Substitutions in a minibinder against DinB

The target was the bacterial damage-inducible protein DinB.

Target sequence: MPSLAQLLLTELDQEMPGTRRTLERVPEGRDDWKPHEKSMPLGYLAGLVATMPGWIVSMIAEDQLDLAAPGRYQTRAFGTSAELVRAFDQAVRDARAAIQGASDERLVTTSWRLMMNDQVLSKQSRYEAVRVSALNHRYHHRAQLTIYLRLHEKPVPSLYGPSADEAYPGA

Starting binder sequence: GHHHKEVLKTLEVKFHNRRGQFVVVTAELVKEGDKRYADVRIRIKDDDNDSDDFDEEITGKVFPIEDKDFLANLVEIIVFFLKQQ

All structures and binding effects here were computed rather than measured, and they could be mistaken.

Introduced into the starting binder, Gln85Leu produced a loss in predicted binding. The binder's terminal glutamine had hydrogen-bonded to target Ser122 and the backbone of Lys123. Leucine's side chain cannot make such bonds, which may explain the loss, although the variant could not be placed reliably on the target.

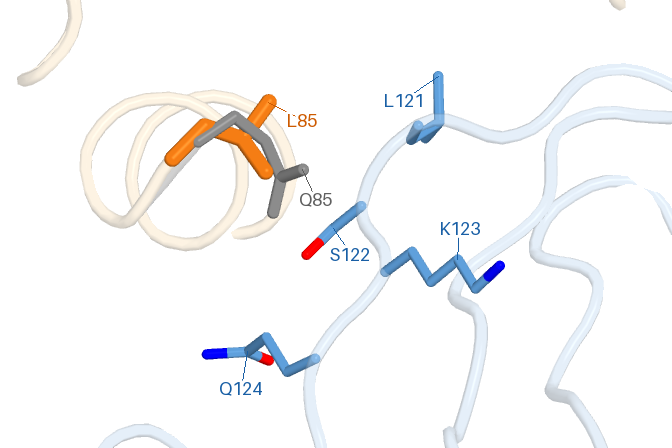
Gln85Leu, with the old side chain in gray, the new in orange, and target Leu121, Ser122, Lys123 and Gln124 in blue. Dashes in these pictures mark polar contacts in a single prediction; the discussion ignores those that don't recur across predictions.

With Thr59Glu + Ile65Tyr, the binder was predicted to bind about as before. Glu59, on its fourth strand, gained a backbone hydrogen bond to target Gln119, while loop residue Tyr65 lay against target Gln74 as isoleucine had. The added bond brought no net benefit, and the start remained the running best.

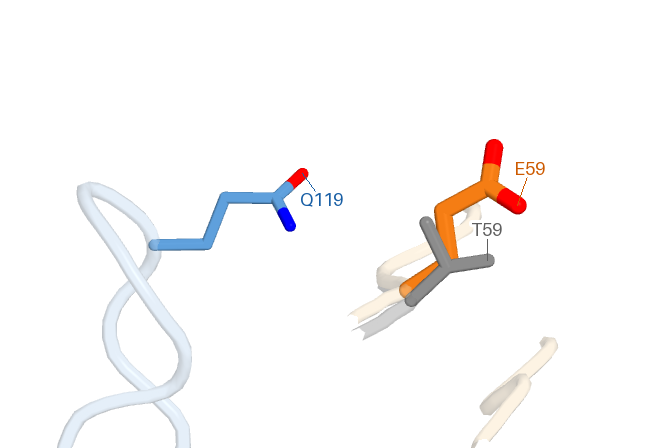
Thr59Glu beside target Gln119.

The Glu76Phe + Gln84Lys variant's predicted binding paralleled the running best. On the binder's helix, position 76 traded hydrogen bonds to target His137 and His141 for packing against both histidines and Tyr44. Lys84 kept glutamine's contact with target Val132. The pair was not retained.

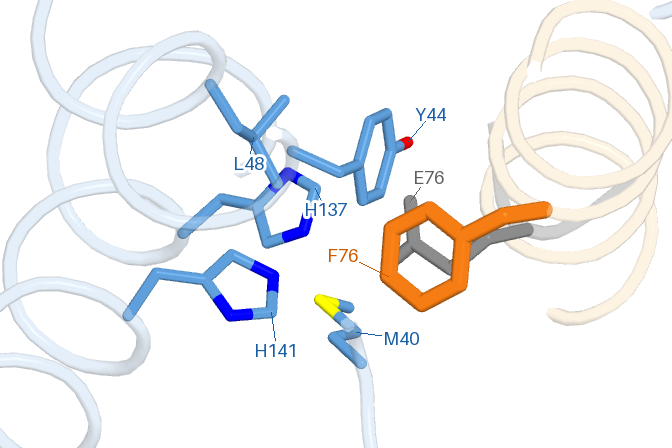
Glu76Phe among target Met40, Tyr44, His137 and His141.

Against the target, the Gly60Met variant was predicted to perform far worse than the running best. This fourth-strand glycine had only grazed target Met116 and Asn117, and methionine left no dependable model of the complex. There may be no room for a long side chain here.

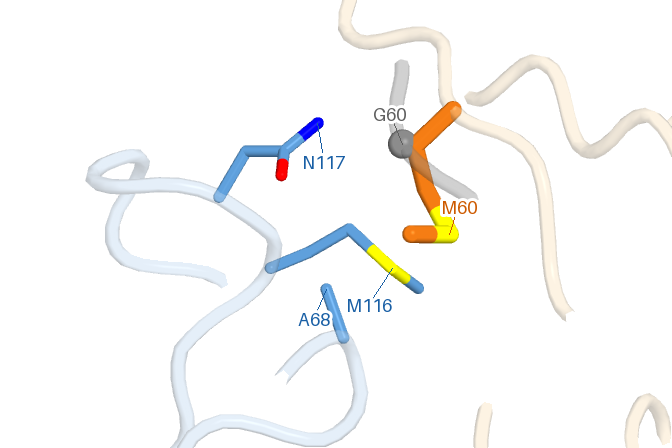
Gly60Met near target Ala68, Met116 and Asn117.

The substitution set Gly60Met + Phe70Tyr stood far below the running best in predicted binding, again without a reliable placement. Binder Phe70, on the helix, had rested against target Tyr73. Because Gly60Met alone had caused a large loss, the effect of the added hydroxyl could not be judged.

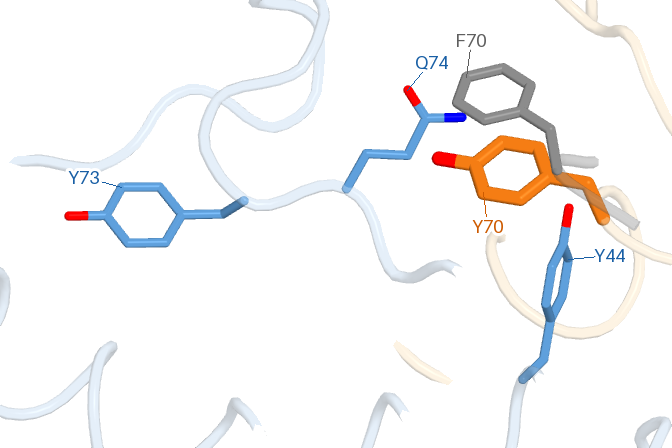
Phe70Tyr with target Tyr44, Tyr73 and Gln74.

Introduced into the running best, Ile58Glu lowered predicted binding. This fourth-strand isoleucine had packed against target Met116, Gln119 and Leu121. Glutamate hydrogen-bonded to Gln119 but left both hydrophobic partners, and binder Ile42 also lost Leu121. A charged group seemed poorly suited to this largely nonpolar patch.

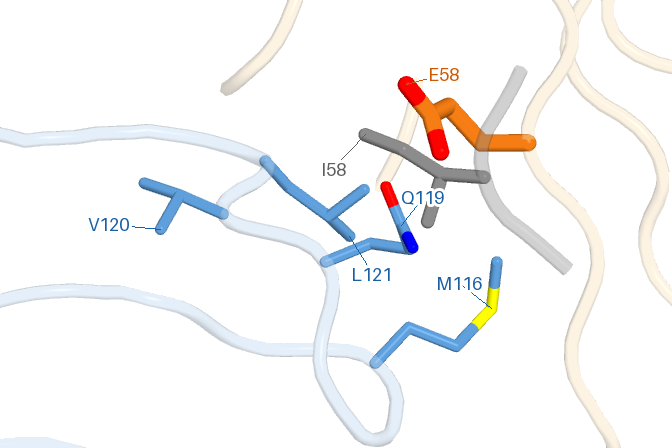
Ile58Glu facing target Met116, Gln119 and Leu121.

Carrying Ile58Val, the binder was expected to bind less readily. Valine reached the same target residues as isoleucine, but with one carbon fewer it probably filled the space less well. The hydrogen bond from binder Asn73 to target Tyr44 also vanished, though that had happened in neutral variants too.

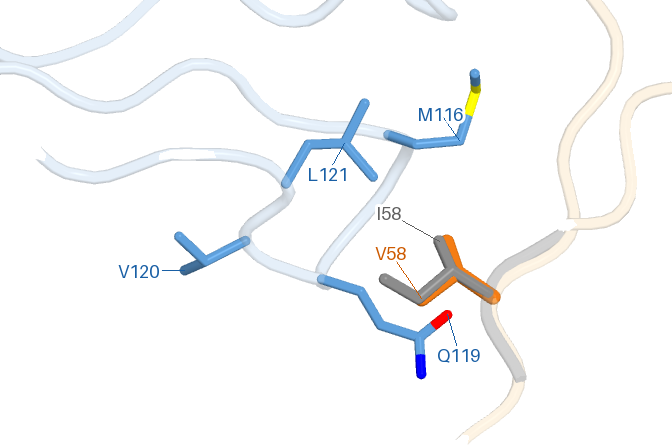
Ile58Val facing target Met116, Gln119 and Leu121.

The Glu76Arg variant's modelled binding matched the running best. Arginine stayed against target Met40 but gave up the hydrogen bonds to His137 and His141. That even a charge reversal was tolerated suggested those bonds contributed little. The starting design stayed in place.

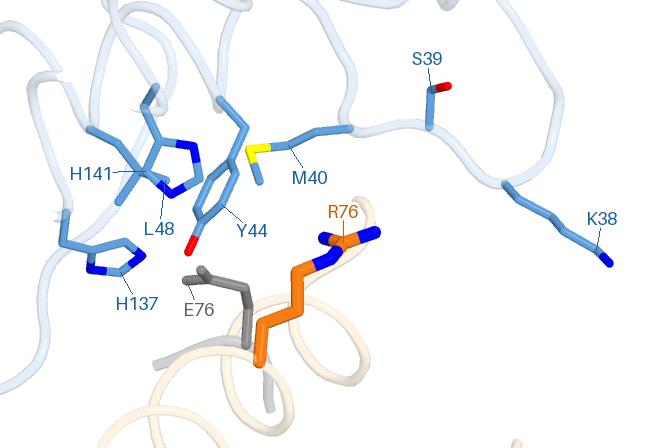
Glu76Arg among target Met40, Tyr44, His137 and His141.

Against the target, the Phe63Ser variant was predicted to perform far better than the running best. Phenylalanine, in the loop after the binder's fourth strand, had hardly reached target Tyr73. Ser63 formed a backbone-to-backbone hydrogen bond with target Gly71, and binder Phe70 gained contacts with target Tyr44 and Thr75. Since the new bond did not involve serine's hydroxyl, removing the bulky ring may have let the two loops settle together. Phe63Ser was carried forward.

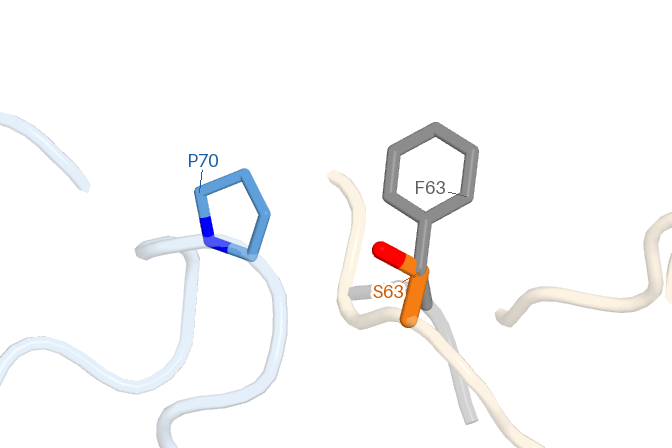
Phe63Ser beside target Pro70.

The substitution set Phe70Gly + Ile77Phe ranked above the new running best in predicted binding. Gly70 gave up packing against target Tyr44, Thr75 and Arg76. Farther along the helix, where Ile77 had contacted only target Tyr73, Phe77 also reached Trp55, Leu67 and Leu114, while binder Phe81 lost Trp55. Binder Asn73 and Leu74 gained backbone hydrogen bonds to target Tyr73. The ring plausibly filled a hydrophobic pocket more fully, but neither substitution was tested alone. Both joined the running best.

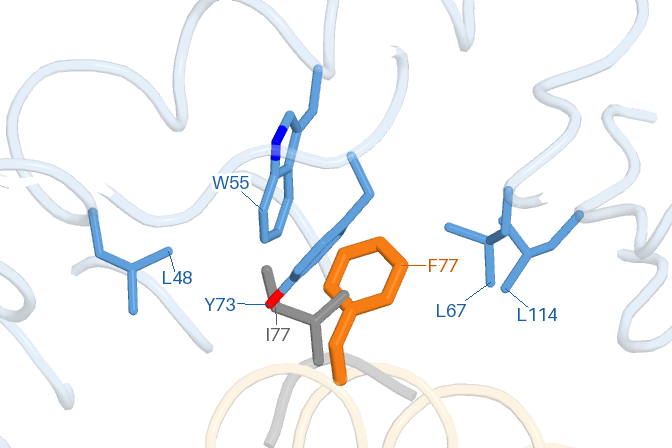
Ile77Phe among target Trp55, Leu67, Tyr73 and Leu114.

Added to that design, Lys5Arg + Glu76Asn produced no net change in predicted binding and was not kept. Binder loop position 5 had no lasting target contact with either side chain. Glu76 by now only brushed target His137 and His141, so little was given up when asparagine lost touch with them.

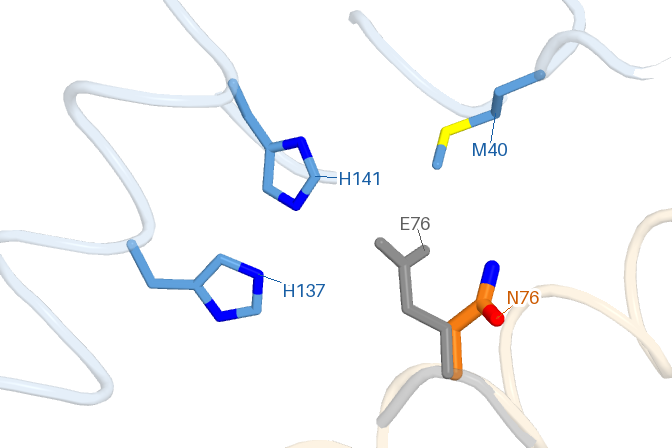
Glu76Asn near target Met40, His137 and His141.

With Leu74Gln, the binder was predicted to bind less readily. This helix leucine had both packed against target Tyr73 and made a backbone hydrogen bond to it, whereas glutamine merely skimmed target Leu67. Binder Val62, Ile65 and Asn73 also lost interactions with Tyr73, suggesting that the nonpolar leucine helped seat that ring.

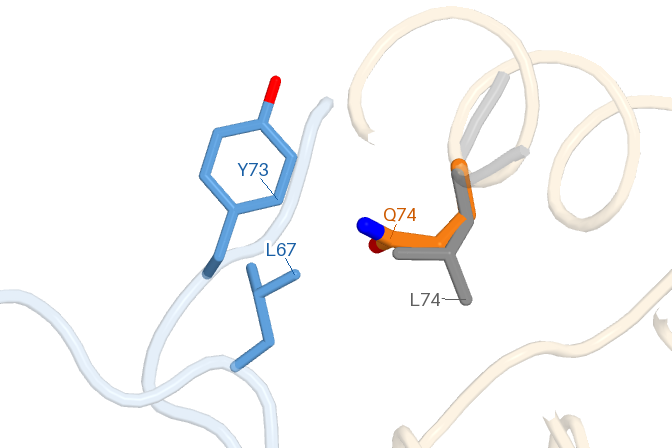
Leu74Gln with target Leu67 and Tyr73.

The Ile42Asn + Glu76Leu variant's computed binding fell short of the running best. Asn42, on the binder's third strand, still met target Leu121, and Leu76 made no persistent contact. Setting a polar amide against leucine was a possible cost, though this pair alone could not show which substitution was responsible.

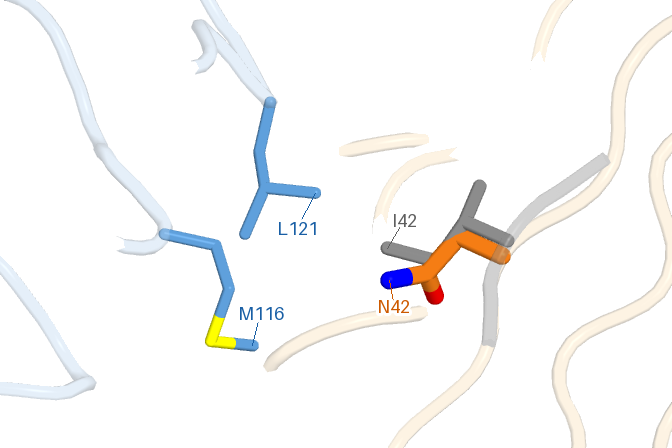
Ile42Asn beside target Met116 and Leu121.

Against the target, the Arg18Lys variant was predicted to perform on par with the running best. The binder loop kept its positive charge but lost its salt bridge to target Glu128, which therefore seemed dispensable. Arg18 stayed.

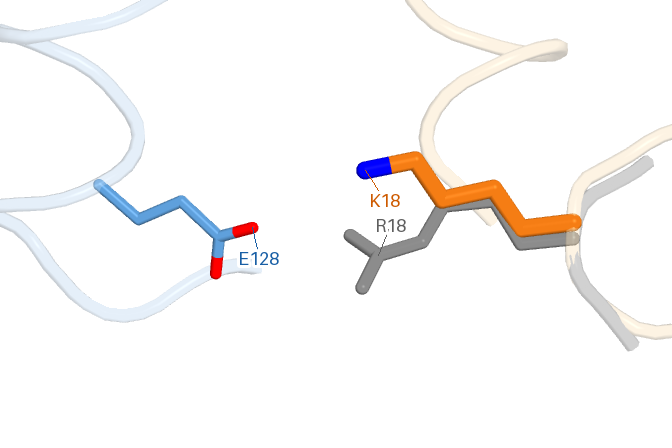
Arg18Lys near target Glu128.

Glu76Leu on its own stood level with the running best in predicted binding and was not adopted. It exchanged a marginal contact with the target histidines for an equally faint one with Met40. This pointed to Ile42Asn as the likely source of the earlier pair's loss.

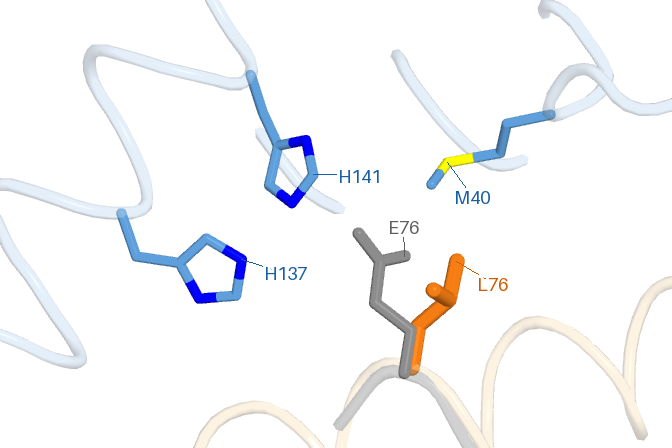
Glu76Leu near target Met40, His137 and His141.

Introduced into the running best, Ile65Tyr + Phe77Arg produced a large loss in predicted binding. Tyr65 kept the contact with target Tyr73. Arg77 hydrogen-bonded to that tyrosine but no longer reached target Trp55, Leu67 or Leu114, and binder Asn73 and Leu74 lost their backbone hydrogen bonds to Tyr73. A charge in the hydrophobic pocket was the likelier cause, although it was not isolated.

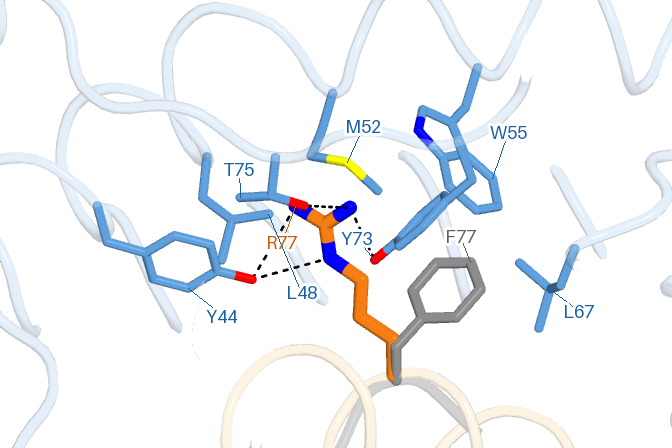
Phe77Arg among target Tyr44, Trp55, Leu67 and Tyr73.

Bearing Pro64Ser + Phe80Leu, the binder was expected to bind much as before. Ser64 hydrogen-bonded to the backbone of target Tyr73 and touched Gln74, while binder Ser63 lost its bond to target Gly71. On the helix, Leu80 held target Ser133 and His137 but not Val132. Gains and losses may have cancelled, and the pair was not kept.

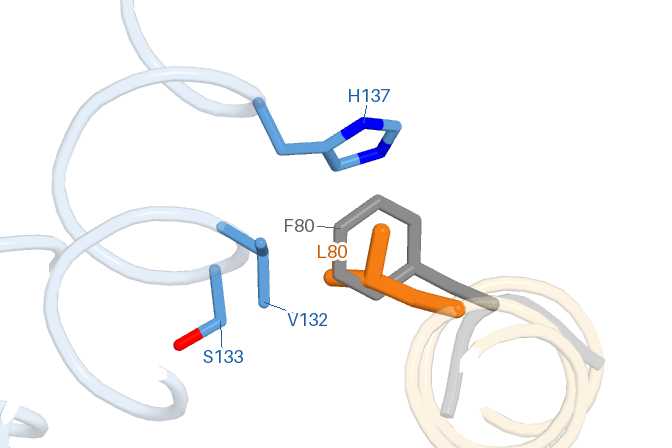
Phe80Leu with target Val132, Ser133 and His137.

The Ile65Tyr + Asp67Phe variant underperformed the running best in modelled binding. In the binder's loop, Phe67 replaced a hydrogen bond to target Tyr44 with packing across Gly43, Tyr44, Thr75, Arg76 and Ala77, plus a backbone bond to Thr75. However, Tyr65 lay against target Thr75 instead of Tyr73, binder Asn73 and Leu74 lost their bonds to Tyr73, and binder Val62 left target Met116. The broader contact apparently did not repay those disruptions.

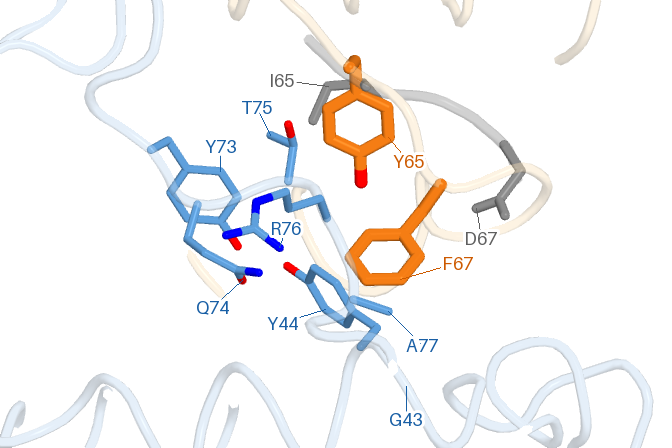
Ile65Tyr + Asp67Phe, with the old binder laid onto the new pose, near target Tyr44, Tyr73, Thr75 and Arg76.

The best design overall carried Phe63Ser + Phe70Gly + Ile77Phe and was predicted to bind far better than the start.

Final binder sequence: GHHHKEVLKTLEVKFHNRRGQFVVVTAELVKEGDKRYADVRIRIKDDDNDSDDFDEEITGKVSPIEDKDGLANLVEFIVFFLKQQ

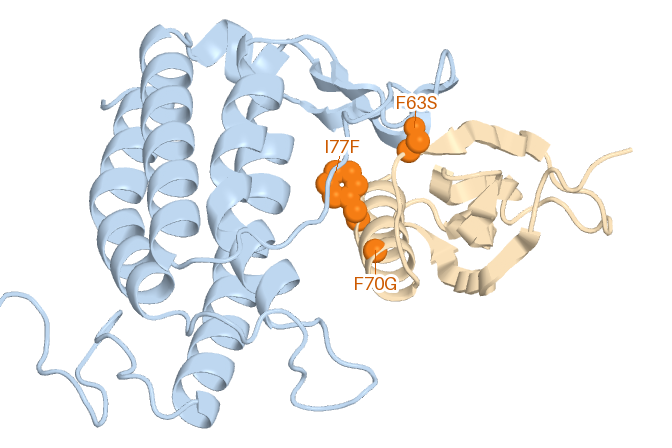
The final complex, with the target in pale blue, the binder in pale orange and side chains that differ from the start as orange spheres.

The predictions favored a binder helix presenting hydrophobic side chains around target Tyr73: leucine at 74 and, in company with Gly70, phenylalanine at 77 reaching target Trp55, Leu67 and Leu114. Binder Phe81 packed broadly nearby but was never varied. On the binder's strands, they favored isoleucine at 42 and 58 against the target's Met116 and Leu121 patch, with glycine at 60. They also preferred a small serine at 63, its backbone meeting target Gly71, and a hydrogen-bonding glutamine at 85 beside target Ser122 and Lys123.

Binder position 76 accepted charged, polar and hydrophobic residues, and position 18 accepted lysine, without predicted gain. The changes to avoid appeared to be bulk at 60, a shorter side chain at 58, leucine at 85, and polar or charged groups at 58, 74 and probably 42 and 77. Extra loop contacts were not favored when they came with a loosened hold on target Tyr73.